# Tuning a nanobody against an archaeal DUF86 protein

The target is a DUF86 domain-containing protein from Archaea: MKERDYASYIEDIIEHMNYSEEFIKCMTFEEFAKDKKTIFSVTKCIEIVGEATKHIPDSVREKYPEVPWREMAGIRDRLVHGYFKVNLEIIWMTVTQEFPELRPMIEKVLDDADI

The starting binder is a nanobody of 120 residues: QWQLVESGGGLVQAGGSLRLSCTASGFTISNRIMAWYRQTAGNEREWVAFISSGGDTGYAKSVKGRFTISRDNAKNTVYLQMNSLKPEDTAVYYCATKEAGRSLGYYDHWGQGTPVTVSS

Residues are numbered sequentially along each chain, without an antibody numbering scheme. Every structure and every verdict on binding here comes from computation, with no experimental measurement behind it.

The site is mostly helical and mixes hydrophobic side chains with glutamates. The nanobody's first two binding loops, CDR1 and CDR2, meet target W92, M93 and Q97, while its framework reaches target F29, E30 and E89. In the third loop, CDR3, binder K98 pairs with target E98, and binder L104 sits among target E71, M72, I75, E98 and L102.

Each trial mutates the parent, meaning the best design so far. All mutations are in the binder.

## Trial 1: F50I + S52N + Y107I

In CDR2, F50 rests against target W92 and M93, and S52 grazes target Q97. Y107 in CDR3 also leans on target M93.

The combination is predicted to be severely damaging, and it yields no reliable bound structure. Replacing both aromatic rings may leave target M93 poorly covered, though no single mutation can be blamed.

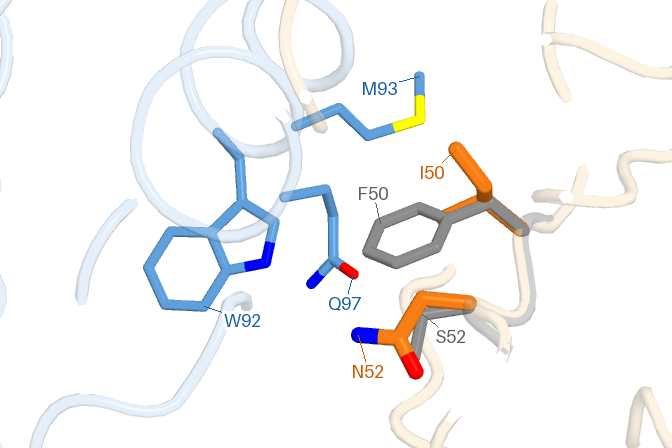
F50I and S52N overlaid on the parent's pose near target W92, M93 and Q97, with old side chains gray, new ones orange and target residues blue. The close-ups each come from a single predicted structure, whose polar contacts are dashed; the text follows the consensus of the predictions, so the two can differ.

## Trial 2: N31T + I33L + S52T

In CDR1, N31 has no lasting contact with the target, while I33 lies against target M93 and Q97. Binder S52 is at the edge of that patch.

This variant is inferior by the score, and its placement is uncertain. The mutations are chemically mild, so side-chain shape may matter here.

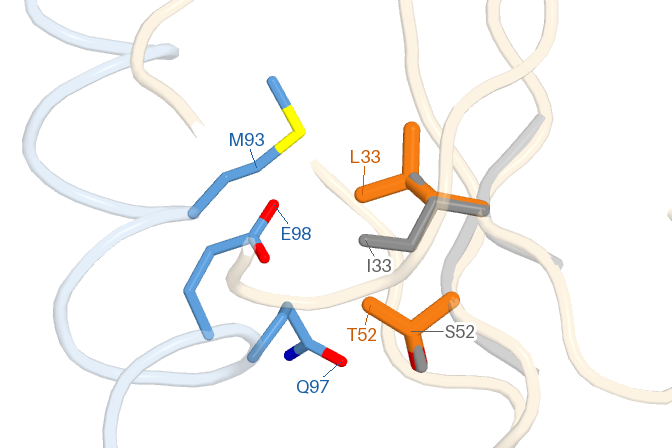
I33L and S52T on the parent's pose, beside target M93, Q97 and E98.

## Trial 3: G101N

G101 in CDR3 makes a backbone hydrogen bond to target E98.

With asparagine here, the nanobody is predicted to bind far more weakly. No dependable complex emerges to show why. Glycine allows backbone angles that other residues find costly, and the loop may need that freedom, or simply the space.

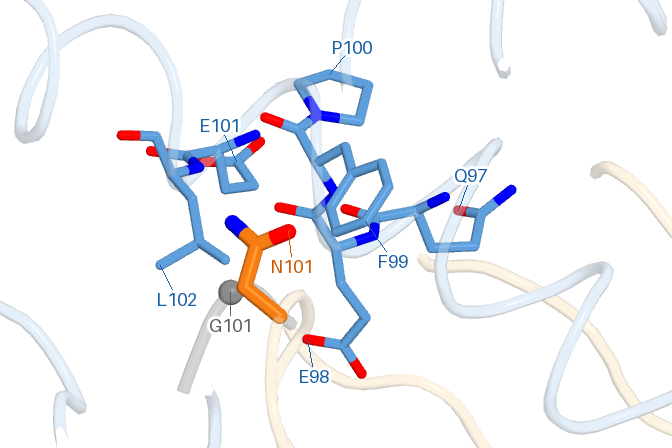
G101N on the parent's pose, alongside target residues Q97 through L102.

## Trial 4: K98Q + G105D + Y107R

Binder K98 forms a salt bridge with target E98. Further along CDR3, G105 skims target R78, I90 and E98, and binder Y107 covers target M93.

The set is predicted to be strongly deleterious, leaving the binding geometry unresolved. Glutamine cannot keep the salt bridge, and the other mutations put charges near hydrophobic surface. Either could contribute.

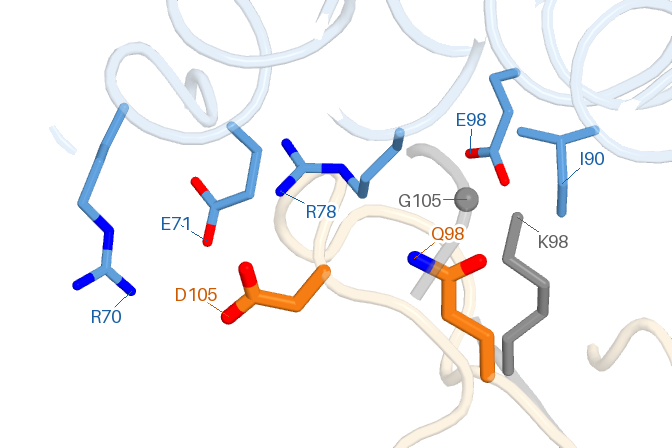
K98Q and G105D on the parent's pose, with target R70, E71, R78, I90 and E98.

## Trial 5: G101N + G105D + Y107V

This trial replaces G101, with its backbone bond to target E98, along with the lightly engaged G105 and the Y107 ring beside target M93.

By the score, the result is far inferior, and the nanobody cannot be placed with confidence. G101N was very costly alone and may be explanation enough, so we learn little about its companions.

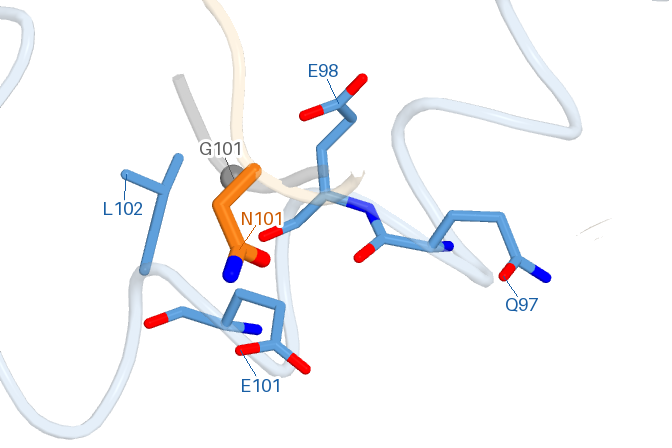
G101N on the parent's pose, near target Q97, E98, E101 and L102.

## Trial 6: G58S + A100F + S103G

These residues make only glancing contacts: binder G58 with target F29, binder A100 with target Q97, E98 and E101, and binder S103 with target E71 and E98.

Much weaker binding is predicted, without a trustworthy pose. Such light contacts do not explain the loss, although a bulky phenylalanine and an extra glycine could alter the shape of CDR3.

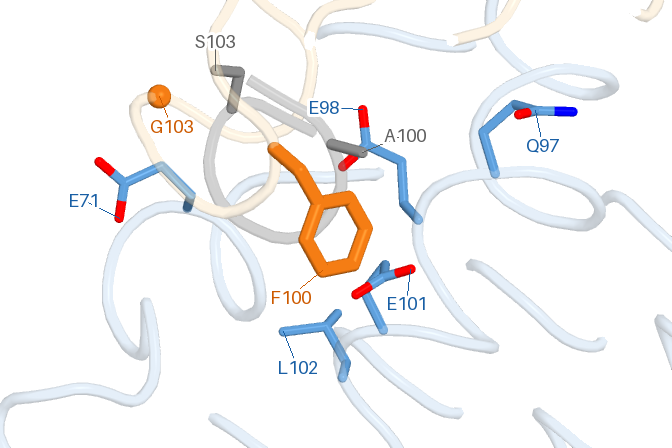
A100F and S103G on the parent's pose, among target E71, Q97, E98, E101 and L102.

## Trial 7: I33W

I33, the CDR1 residue lying against target M93 and Q97, becomes a much larger tryptophan.

The mutation is predicted to be advantageous, and this design becomes the parent. W33 keeps the same partners while its neighbors adjust. Binder K98 now presses on target M93, binder Y107 meets target E89, and binder F50 loses its packing with target M93. The broad indole ring probably fills this part of the interface more fully.

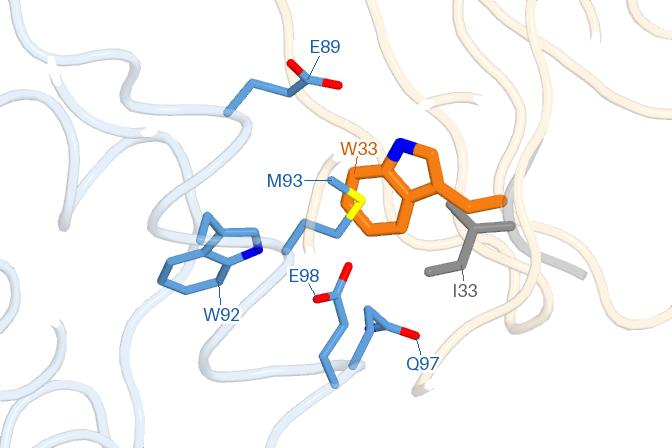
I33W with target E89, W92, M93, Q97 and E98.

## Trial 8: G105M

In the new parent, G105 makes a backbone hydrogen bond to target E98. Methionine adds a long, flexible side chain there.

This is predicted to be highly damaging, and no convincing bound arrangement appears. With the surrounding loop as it stands, methionine may lack room or disturb the backbone bond.

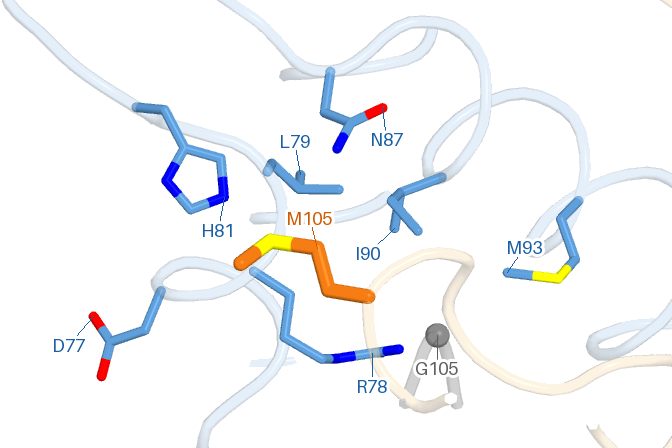
G105M on the parent's pose, near target residues including R78, L79, I90 and M93.

## Trial 9: Y59E

Y59 in CDR2 only brushes target F29. Glutamate exchanges its aromatic ring for a negative charge.

The variant is far inferior by the score and has no well-defined pose. That faint contact cannot account for the drop. The ring may support the nanobody's own structure, or an added acid may be unwelcome near a glutamate-rich site.

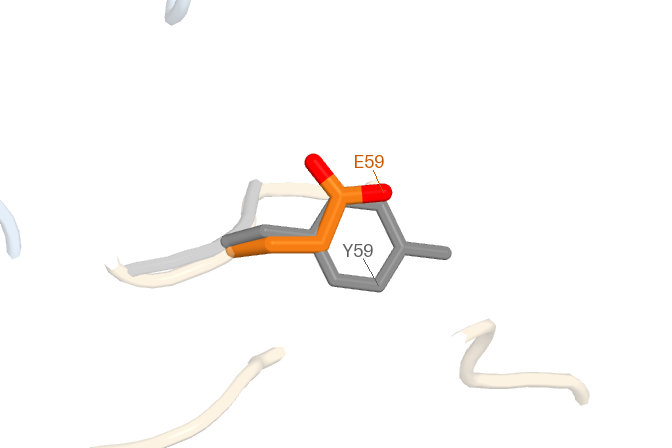
Y59E on the parent's pose, with no target residue close enough to draw.

## Trial 10: K98R + A100P + S103Y

Binder K98 lies on target M93 and pairs with target E98. Binder A100 rests on target Q97, and binder S103 just reaches target E98.

Together the mutations are predicted to be beneficial, and all three join W33 in the parent. R98 forms salt bridges with both target E98 and E101, while P100 and Y103 touch the target only lightly. Elsewhere, binder W33 gains packing with target W92, binder Y107 with target M93, and binder G101 makes a backbone bond to target E101. Binder L104 loses its backbone bond to target R78.

Arginine's wide, charged tip suits neighboring glutamates and is a plausible source of the gain, but the trial does not isolate it.

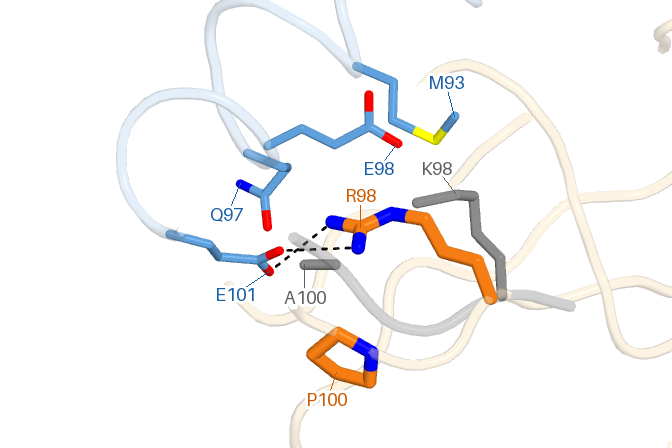
K98R and A100P with target M93, Q97, E98 and E101.

## Trial 11: S53A + R102H + G105M

Binder S53 grazes target Q97, and binder R102 skims target P68 and E71. Binder G105 still has its backbone bond to target E98.

This design is predicted to bind more tightly and takes over as the parent. A53 and H102 make no persistent contacts, and M105 only brushes target E71 and R78. The notable change is at binder Y103, which settles against target P68, E101 and L102. Meanwhile, binder R98 loses its packing with target M93, and binder G101 its bond to target E101.

The benefit may therefore come indirectly, from a rearranged CDR3. G105M was predicted to be highly damaging in trial 8, so its effect appears to depend on the residues around it.

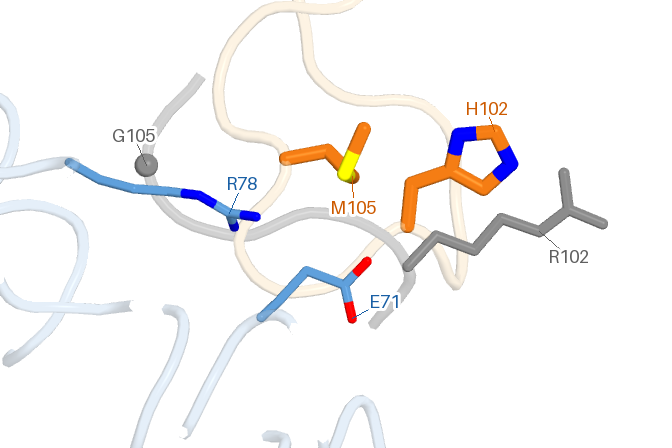
G105M and R102H near target E71 and R78, with the earlier binder overlaid on the new pose.

## Trial 12: T57K + R98H + Y103N

T57 in CDR2 lightly touches target F29. Binder R98 bridges target E98 and E101, and binder Y103 covers target P68, E101, L102 and M105.

The prediction is strongly deleterious, with no reliable complex to inspect. Histidine is shorter than arginine and mostly uncharged, while asparagine is small and polar, so both charge pairing and hydrophobic packing probably suffer.

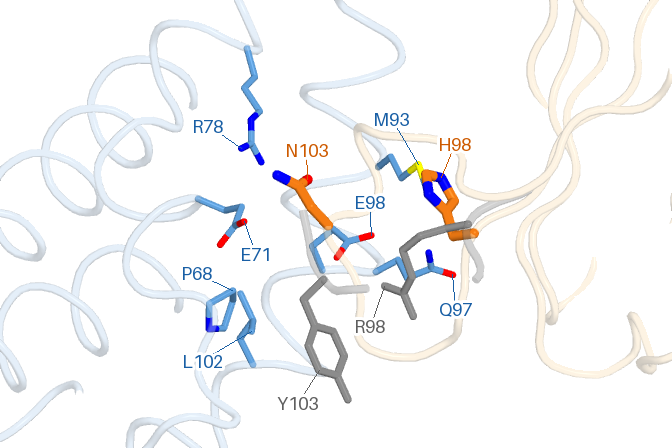
Y103N and R98H on the parent's pose, near target residues including P68, E98 and L102.

## Trial 13: Y59F

Binder Y59 remains in marginal contact with target F29. Phenylalanine removes only its hydroxyl group.

The mutation is predicted to be neutral, and the parent stays as it is. F59 keeps the same faint contact. Taken with Y59E, this suggests that the hydroxyl is dispensable, and that the earlier penalty came from losing the ring or adding a charge.

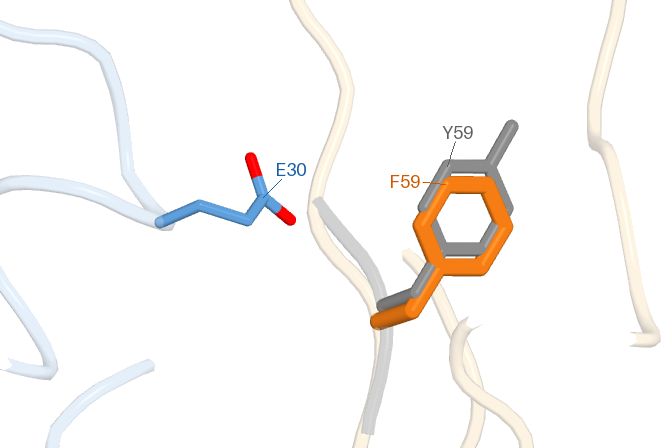
Y59F with target E30.

## Trial 14: R98S + Y103M + Y106F

Binder R98 pairs with target E98 and E101, and binder Y103 covers the patch around target P68. Binder Y106 lies against target R78, I90, M93 and T94, and hydrogen-bonds to that threonine.

The variant is predicted to bind much more weakly. M103 retains the tyrosine's partners, but S98 has no stable contact. F106 now rests on target I90 and E98, with no hydrogen bond to target T94. Target E89 also loses a hydrogen bond from binder Y37 and packing from binder Y107. The missing salt bridges and hydrogen bonds are likely causes, though their shares cannot be separated.

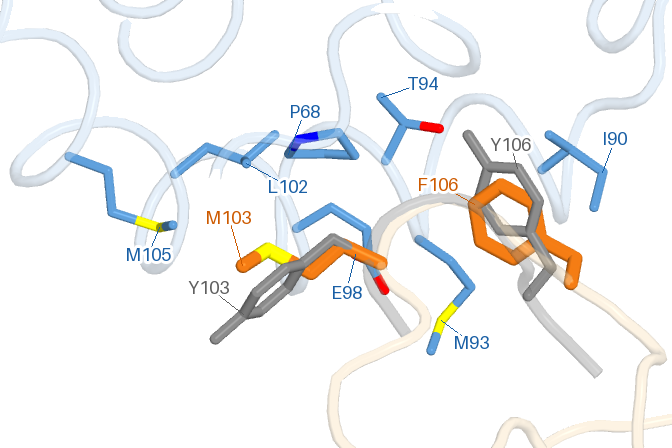
Y103M and Y106F with target P68, I90, M93, T94, E98, L102 and M105.

## Trial 15: Y106W

Here Y106 changes alone, from its seat against target R78, I90, M93 and T94.

Tryptophan is inferior by the score. It still hydrogen-bonds to target T94 and newly reaches target L79, but no longer packs against the threonine. Tyrosine seems to combine ring size and a polar tip in a way that fits this spot better.

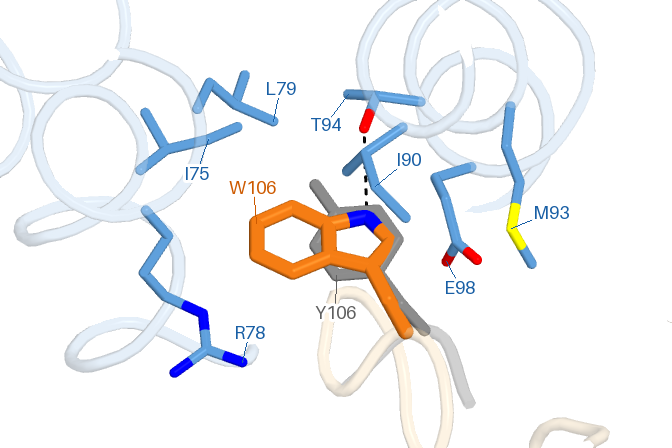
Y106W with target I75, R78, L79, I90, M93, T94 and E98.

## Trial 16: F50D + Y103M + Y106N

Binder F50 now sits against target F29 and W92. Binder Y103 and Y106 occupy the patches around target P68 and T94, respectively.

Replacing all three rings is predicted to be severely damaging, and no credible pose results. Methionine kept the contacts of position 103 in trial 14, so suspicion falls more on placing aspartate against aromatic surface and on shrinking residue 106.

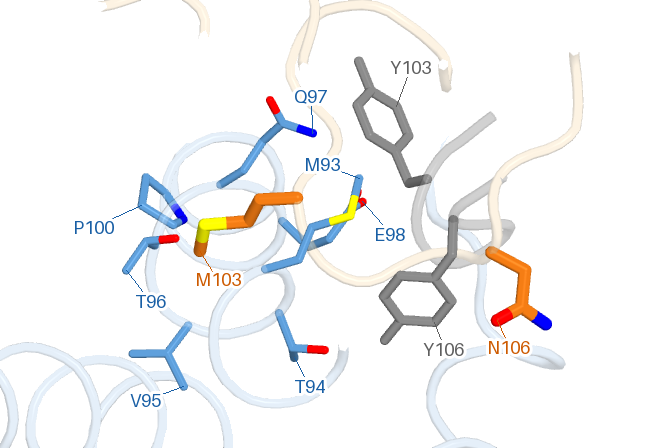
Y103M and Y106N on the parent's pose, near target residues including M93, T94, Q97 and E98.

## The final design: I33W + S53A + K98R + A100P + R102H + S103Y + G105M

The best design comes from trial 11 and also carries the mutations of trials 7 and 10: QWQLVESGGGLVQAGGSLRLSCTASGFTISNRWMAWYRQTAGNEREWVAFISAGGDTGYAKSVKGRFTISRDNAKNTVYLQMNSLKPEDTAVYYCATREPGHYLMYYDHWGQGTPVTVSS

It is far superior to the starting nanobody by the score, and its interface is predicted with confidence.

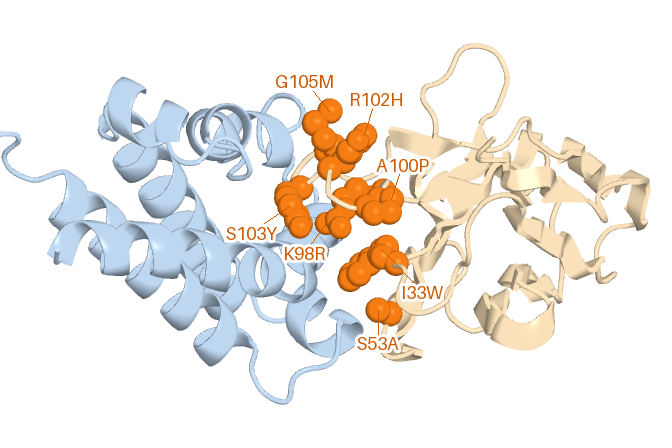
The final complex, with the target pale blue, the binder pale orange and side chains that differ from the start as orange spheres.

## What this target wants from a binder

The predictions favor aromatic cover over the target's hydrophobic helical surface. Tryptophan at binder position 33, against target W92, M93 and Q97, is the only gain traced to a single mutation. Binder W47 and F50 extend that cover to target F29.

In CDR3, they favor a long, positive side chain at position 98, with arginine reaching target E98 and E101. Position 103 appears to suit a large side chain that can lie against target P68 and L102, and position 106 prefers tyrosine beside target T94. Binder Y107 adds a ring against target I90 and M93 and a hydrogen bond to target E89.

Binder L104 nestles among target M72, I75 and L102, while framework Y37 and K64 make polar links to target E89 and E30, respectively. Like binder W47, these residues are never mutated, so their importance rests on modelled contacts alone.

The predictions argue against removing the charge at binder position 98, trading interface rings for small or charged residues, and introducing G101N or Y59E. They also favor judging CDR3 as a whole, since the same methionine at position 105 is very costly in one loop sequence and part of the best design in another.